Designing a helical minibinder against DinB

The binder covers a largely helical surface of the damage-inducible protein DinB from Thermaceae. An aromatic and aliphatic patch lies beside a loop rich in glutamate, and the binder lays two helices across them.

Target sequence: MIPLETYLATHLGYTVWATRRTLRAVGRLSPEEYGRDLGTGHGSVRGTLEHMLQADWGWYELLAGENPGLEEPPDPTYYAEFGHLETDYQVILARYQQLAGFLVDPELALYFANSQMHVPWLEASIPKWQGVMNIVSHATYHRGQLATSIRHFGHPPLETDLIDYYIELYGQNPNFLAREQQQN

Starting binder: SKEYEIKRTIRQIKRLQKRLARVTRELEEAIAAGDKRAAIDAAFQVHLAEFMIQYAKGMLEELQ

Computed backbone of the complex, before any changes:
Amino acid sequence: MIPLETYLATHLGYTVWATRRTLRAVGRLSPEEYGRDLGTGHGSVRGTLEHMLQADWGWYELLAGENPGLEEPPDPTYYAEFGHLETDYQVILARYQQLAGFLVDPELALYFANSQMHVPWLEASIPKWQGVMNIVSHATYHRGQLATSIRHFGHPPLETDLIDYYIELYGQNPNFLAREQQQN
Amino acid sequence: SKEYEIKRTIRQIKRLQKRLARVTRELEEAIAAGDKRAAIDAAFQVHLAEFMIQYAKGMLEELQ
Repeated sequence: MIPLETYLATHLGYTVWATRRTLRAVGRLSPEEYGRDLGTGHGSVRGTLEHMLQADWGWYELLAGENPGLEEPPDPTYYAEFGHLETDYQVILARYQQLAGFLVDPELALYFANSQMHVPWLEASIPKWQGVMNIVSHATYHRGQLATSIRHFGHPPLETDLIDYYIELYGQNPNFLAREQQQN
Repeated sequence: SKEYEIKRTIRQIKRLQKRLARVTRELEEAIAAGDKRAAIDAAFQVHLAEFMIQYAKGMLEELQ
């Protein structure tokens, strides 16, 4: 049986797991490779990660209400240091992981999934379950771009396919969501 | 710099603590009003704020 609470929590857990693996792979790049303009939609590995970071912080604010957002960096070179970007990304990934742990309660999951979130630039409100799926899909799309860039530099990207996450979940720990909460 | 990271983290903790105080008051008001939907939403926000404060305090400890 795959109830609503398991479905939402699993896919939030997936995007946390996958993005942490991607960050680890990016951490193997030299500073020059990290910042090199590749002519992609966001320029570089750094540019794609900055876009993903801004998106995840922004979507979380809409999902979770008026939470403190990401502070403007002190200068334009702040995220040229991958460690600074990774630190700020780990904050929002930890928030997603906590949200996933909270959603294992069936009553809270049902309430959350059907609650509305207002998306100002669309002048629309959507149910929060759609917000979660958008977060997961958006990050997956850009991780594909990062995997291509990492391969271009001759580094192996770590596997981040959803099926690999499912196999890990079923093969190693049937209480996956409880394990994720303990890891925080 | 490390000093900047410490100061930023302290600012974030203070902002989160103010939010926790606000959503705690909202929870109390919702309970008093018998508004179950508002109480569930506020309790959710309290839980998230408590986690975020704990996480930020851990970051601060690592920096110091």

Initially, the binder's first helix presents arginines to the target's E66, E71 and D88, while its second helix lies against V91, L99, F102, Y111 and F112. All structures and effects on binding here are computed with a prediction model, not measured. Each mutant is made from, and compared with, the incumbent, the best design so far. Mutations are always in the binder, and their contact partners are in the target.

1. What happens with I40->E/Q45->S? Prediction: the mutant ranks far lower, with no reliable binding mode. I40 packs against the target's Y111, and Q45 hydrogen-bonds to the A64 backbone. A charge beside the ring and a shorter reach could each contribute.

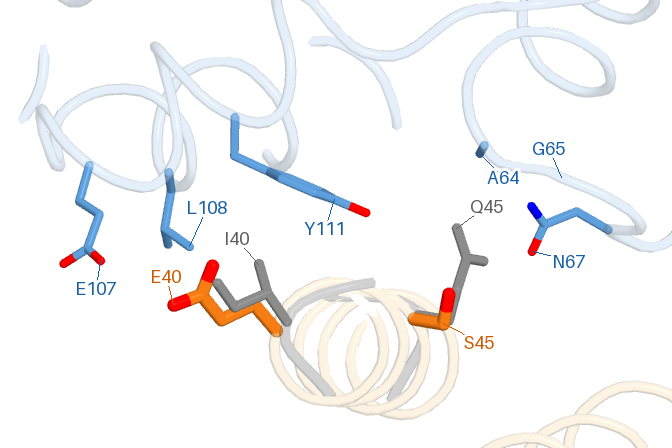
I40->E/Q45->S, overlaid on the incumbent's pose near the target's A64 and Y111, with old side chains gray, new ones orange and target residues blue. Dashes in these pictures mark polar contacts in a single prediction; the text counts only contacts that most of the models share.

2. How does Q12->K/R19->E fare? Prediction: it is expected to reduce affinity sharply, and the model cannot place it with confidence. Q12 only grazes the target, but R19 hydrogen-bonds to N67 and the backbone of A64 and E66. A glutamate there would probably be repelled by the acidic loop.

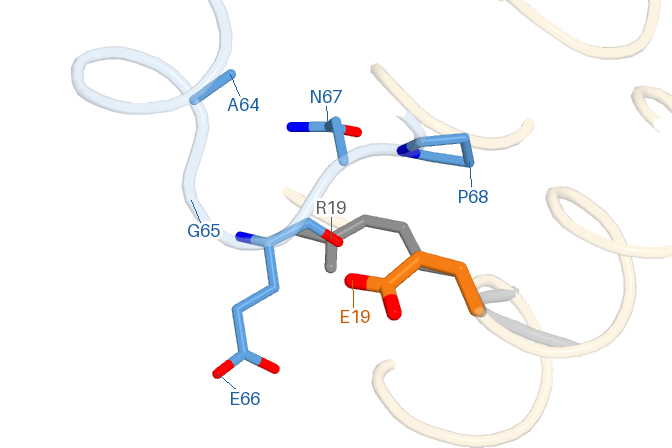
R19->E, overlaid on the incumbent's pose near the target's A64, E66 and N67.

3. What about Q45->R alone? Prediction: the mutant should bind better, and becomes the incumbent. Position 45 trades its hydrogen bond for packing against the target's A64. Elsewhere, contacts with P68 and Y78 are lost, but the binder's R19 gains salt bridges to E61 and E66, so the benefit may be indirect.

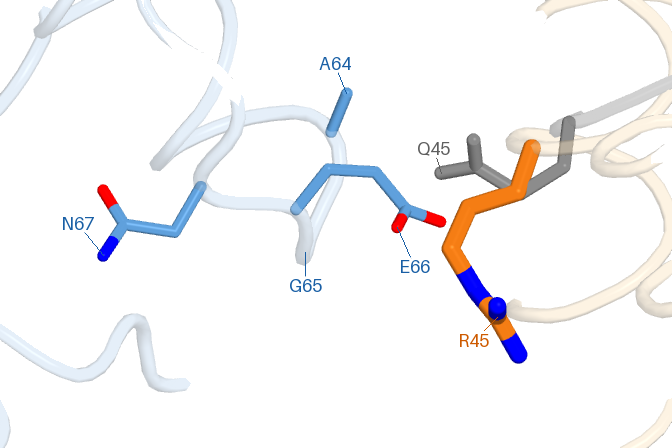
Q45->R beside the target's A64, G65 and E66.

4. Does L48->H help or hurt? Prediction: it is expected to reduce affinity. Leucine packs against the target's A64; histidine instead meets Y60 and R95, hydrogen-bonding to Y60. The binder's H47 and F51 lose their packing on F102 and R95, suggesting that the polar ring unsettles its neighbours.

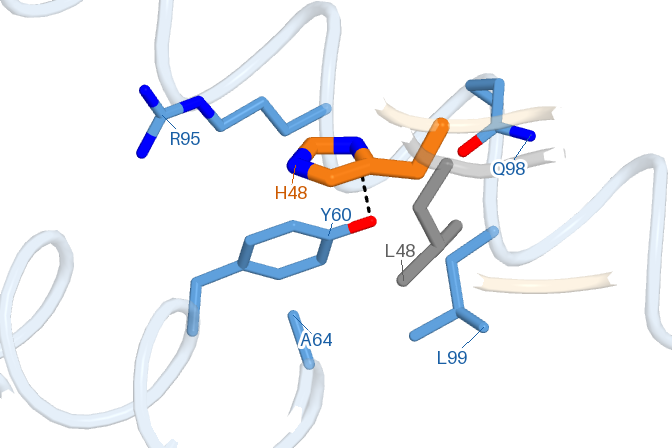
L48->H among the target's Y60, A64 and R95.

5. What comes of I40->R/R45->Q/M52->D? Prediction: the combination is tolerated, ranking about level, and the incumbent stays. R40 forms a salt bridge with the target's E107 and D52 with R95, while Q45 only brushes A64. The binder's R19 loses its bridges to E61 and E66, so gains and losses may cancel.

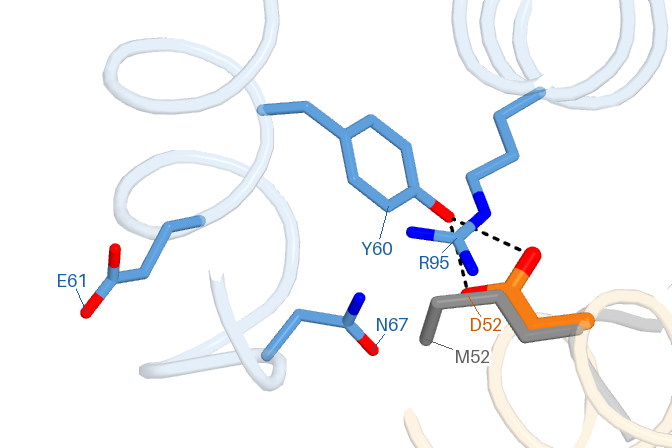
M52->D near the target's Y60 and R95.

6. How does E5->Q/I40->M compare? Prediction: it ranks higher and is carried forward. E5 hardly reaches the target, whereas Q5 hydrogen-bonds to Y78. Methionine keeps the packing on Y111, and the binder's D41 gains a salt bridge to K128. Neither mutation can claim the credit alone.

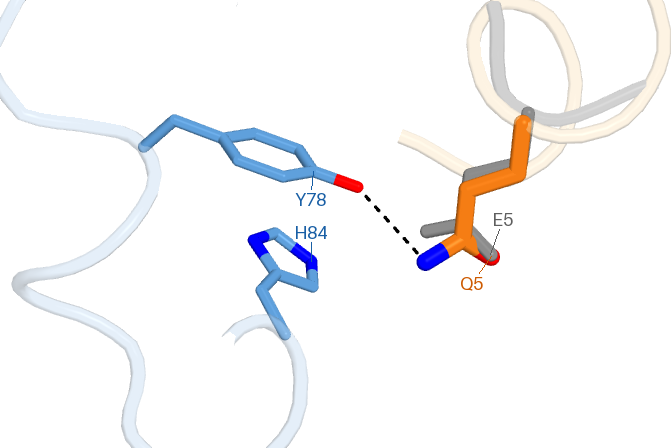
E5->Q near the target's Y78 and H84.

7. And R22->H/M52->W/Y55->I? Prediction: the mutant is expected to bind far worse, and no dependable pose emerges. The mutations remove R22's salt bridge to the target's E66 and Y55's ring from V91 and A94. Tryptophan may also be too bulky where methionine meets Y60 and R95.

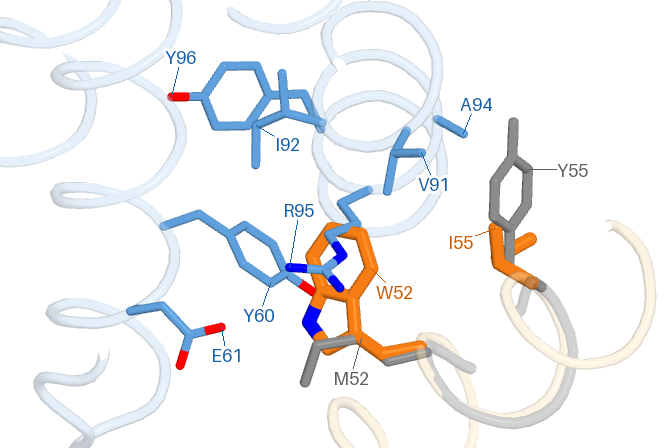
M52->W/Y55->I, overlaid on the incumbent's pose near the target's Y60, V91, A94 and R95.

8. What does Y4->P/R15->F/D41->E do? Prediction: it is severely damaging. E41 keeps the bridge to the target's K128, and position 15 only skims E71 either way. Proline, however, gives up tyrosine's packing on P74 and Y78, and the binder's Q5 loses its hydrogen bond, plausibly loosening this end of the helix.

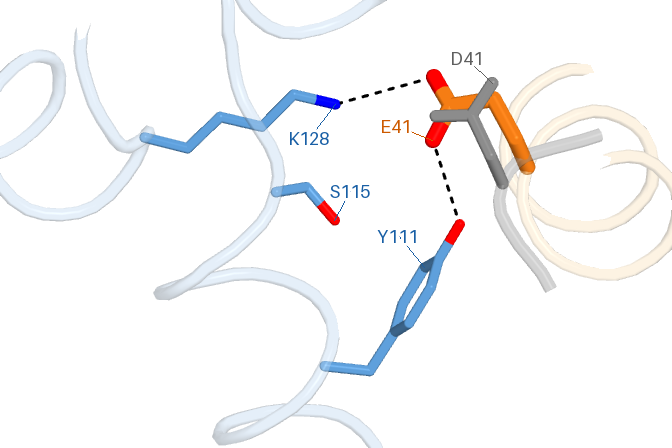
D41->E near the target's Y111 and K128.

9. Where does R19->K/R37->K/M52->F land? Prediction: it ranks far lower, without a trustworthy pose. Charge is conserved, but lysine lacks the broad guanidinium with which R19 bridges the target's E61 and E66. R37 has little contact to lose, while phenylalanine might crowd Y60 and R95.

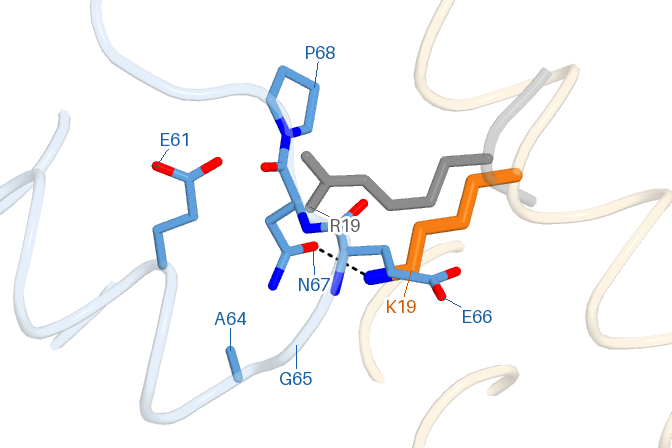
R19->K near the target's E61 and E66.

10. What is the effect of H47->N/M52->A? Prediction: the pair is expected to reduce affinity. Asparagine still packs against the target's F102 but lacks histidine's hydrogen bond to Q98. Alanine leaves Y60 and scarcely reaches R95, so lost contact is a reasonable explanation.

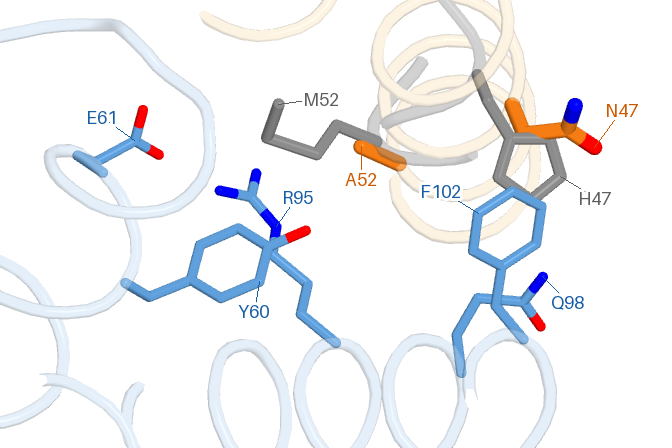
H47->N/M52->A near the target's Y60, R95, Q98 and F102.

11. How about T9->V/M40->I/M52->A? Prediction: this mutant ranks higher and takes over as incumbent. Position 9 has no lasting target contact, the restored I40 packs against Y111, and A52 now packs against R95. The binder's Y4 and R8 gain hydrogen bonds to the backbone of D75 and E72. The first helix may sit better, and the effect of M52->A appears to depend on its company.

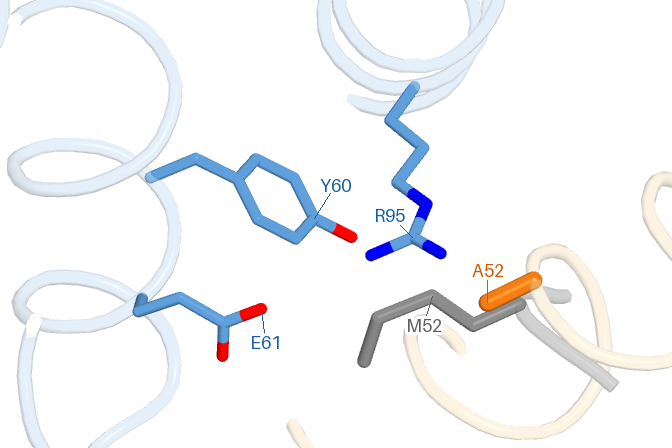
M52->A near the target's Y60 and R95.

12. What follows from R19->K/R37->T? Prediction: a large drop in affinity is expected. R19 bridges the target's E61, E66 and E71; lysine instead hydrogen-bonds to N67 and the backbone of A64 and G65. The binder's Y4 and R8 lose their backbone hydrogen bonds. Position 37 makes only glancing contact, so suspicion falls mainly on the lysine.

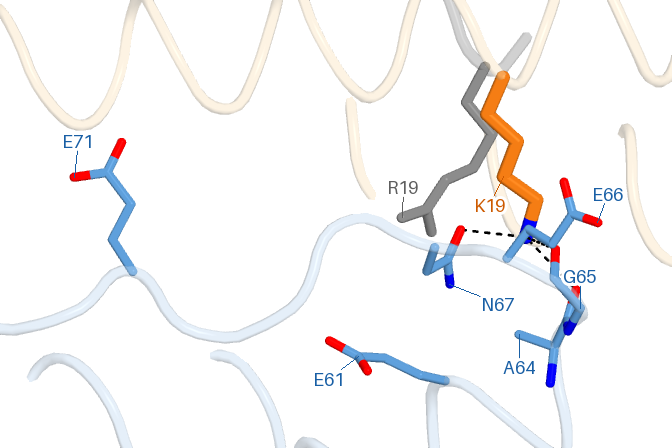
R19->K near the target's E61, E66 and E71.

13. How does R22->N/F44->W/F51->Y perform? Prediction: the mutant should bind far worse. N22 loses the bridge to the target's E66, and Y51 loses packing on R95. Tryptophan keeps F112 but leaves L99 and F102, perhaps because it is too large to settle between them.

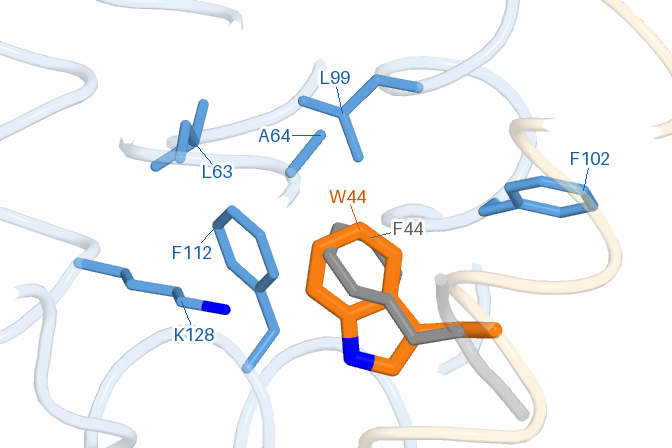
F44->W near the target's L99, F102 and F112.

14. What of K36->V/I40->E/H47->F? Prediction: the set is strongly damaging. V36 loses a faint contact with the target's E107 and Y111, while E40 and F47 still pack against Y111 and F102. These contacts explain little, though E40 may bring unwelcome negative charge near E107.

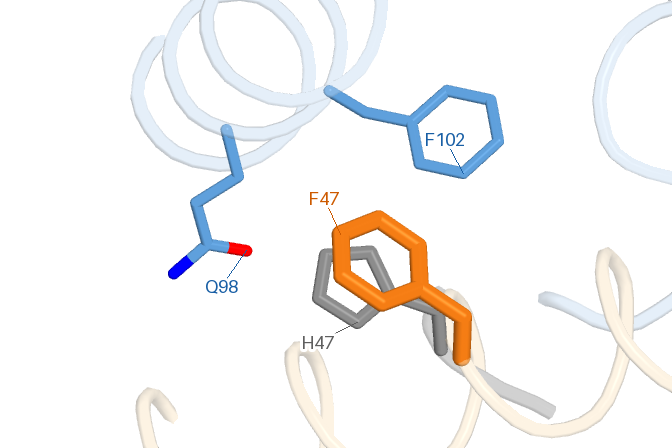
H47->F beside the target's Q98 and F102.

15. What results from R19->K/R37->E/F51->I? Prediction: it ranks much lower. Lysine again forfeits the salt bridges to the target's glutamates, and E37 only brushes Y111. Isoleucine retains Q98 but loses the ring's packing on A94 and R95. Both helices thus seem to lose grip.

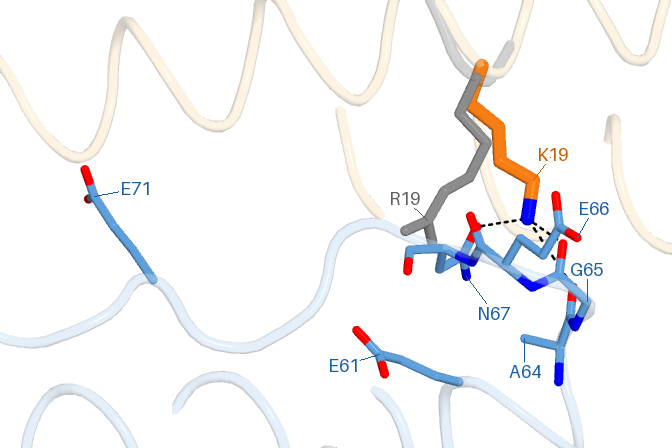
R19->K beside the target's E61, E66, N67 and E71.

16. Does R15->Q/A52->T change much? Prediction: it is expected to reduce affinity greatly. In this incumbent, R15 packs against the target's E71 and bridges E72; neutral glutamine holds neither. Threonine hardly meets R95, and the binder's Y4 and R8 lose their backbone hydrogen bonds, suggesting a shifted helix.

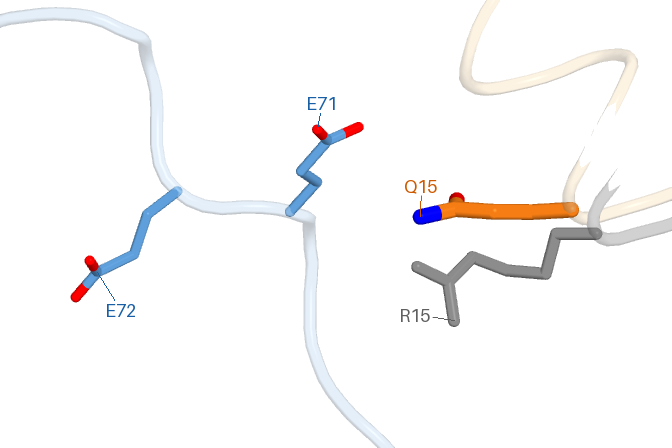
R15->Q near the target's E71 and E72.

17. How does K14->E/F44->L/H47->N come out? Prediction: the combination is advantageous and becomes the incumbent. Leucine keeps the target's L99, F102 and F112 and adds L108. N47 stays against F102, and position 14 remains out of steady contact. The binder's L48 moves from A64 to L99 and K36 bridges E107, which may reflect a snugger second helix.

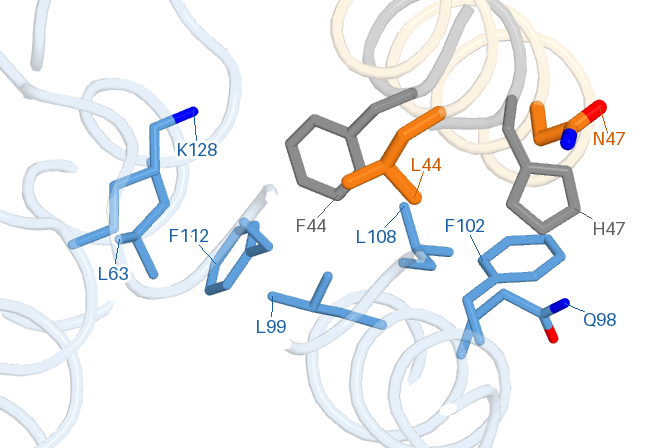
F44->L/H47->N among the target's L99, F102, L108 and F112.

18. What happens with K36->E/R45->A/Y55->L? Prediction: the mutant is expected to bind much worse. E36 replaces a salt bridge to the target's E107 with a like-charge approach, A45 no longer reaches A64, and L55 keeps V91 but loses A94. Any of these could contribute.

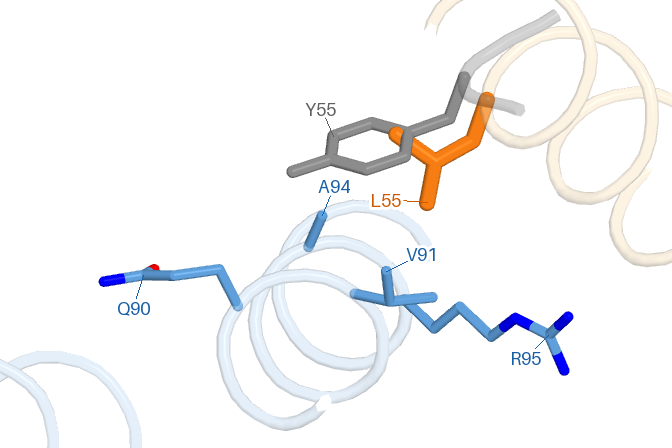
Y55->L near the target's V91 and A94.

The best design overall is mutant 17, which ranks far above the start and has a confidently predicted interface. It carries E5->Q/T9->V/K14->E/F44->L/Q45->R/H47->N/M52->A.

Final binder: SKEYQIKRVIRQIERLQKRLARVTRELEEAIAAGDKRAAIDAALRVNLAEFAIQYAKGMLEELQ

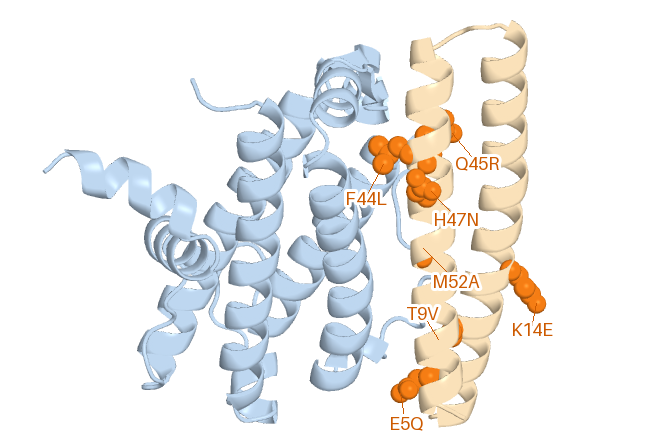
The final complex, with the target pale blue, the binder pale orange and side chains that differ from the start as orange spheres.

What does this target want? Most mutations come in groups, so preferences at single positions are inferences. On the binder's first helix, the predictions favor arginines at 15, 19 and 22 facing the target's E61, E66, E71 and E72, with Y4 and R8 holding the backbone of D75 and E72 and R8 bridging D88.

On the second helix, they favor leucines at 44 and 48 against the target's L99 and F102, a nonpolar side chain at 40 against Y111, and the rings of F51 and Y55 along V91, A94 and R95. Around this core, the binder's K36 and D41 pair with the target's E107 and K128, and arginine is preferred to glutamine at 45. Alanine can suffice at 52.

The predictions argue against histidine at 48 and, less directly, against proline at 4, lysine or glutamate at 19, glutamate at 36 or 40, tryptophan at 44, and large aromatic side chains at 52.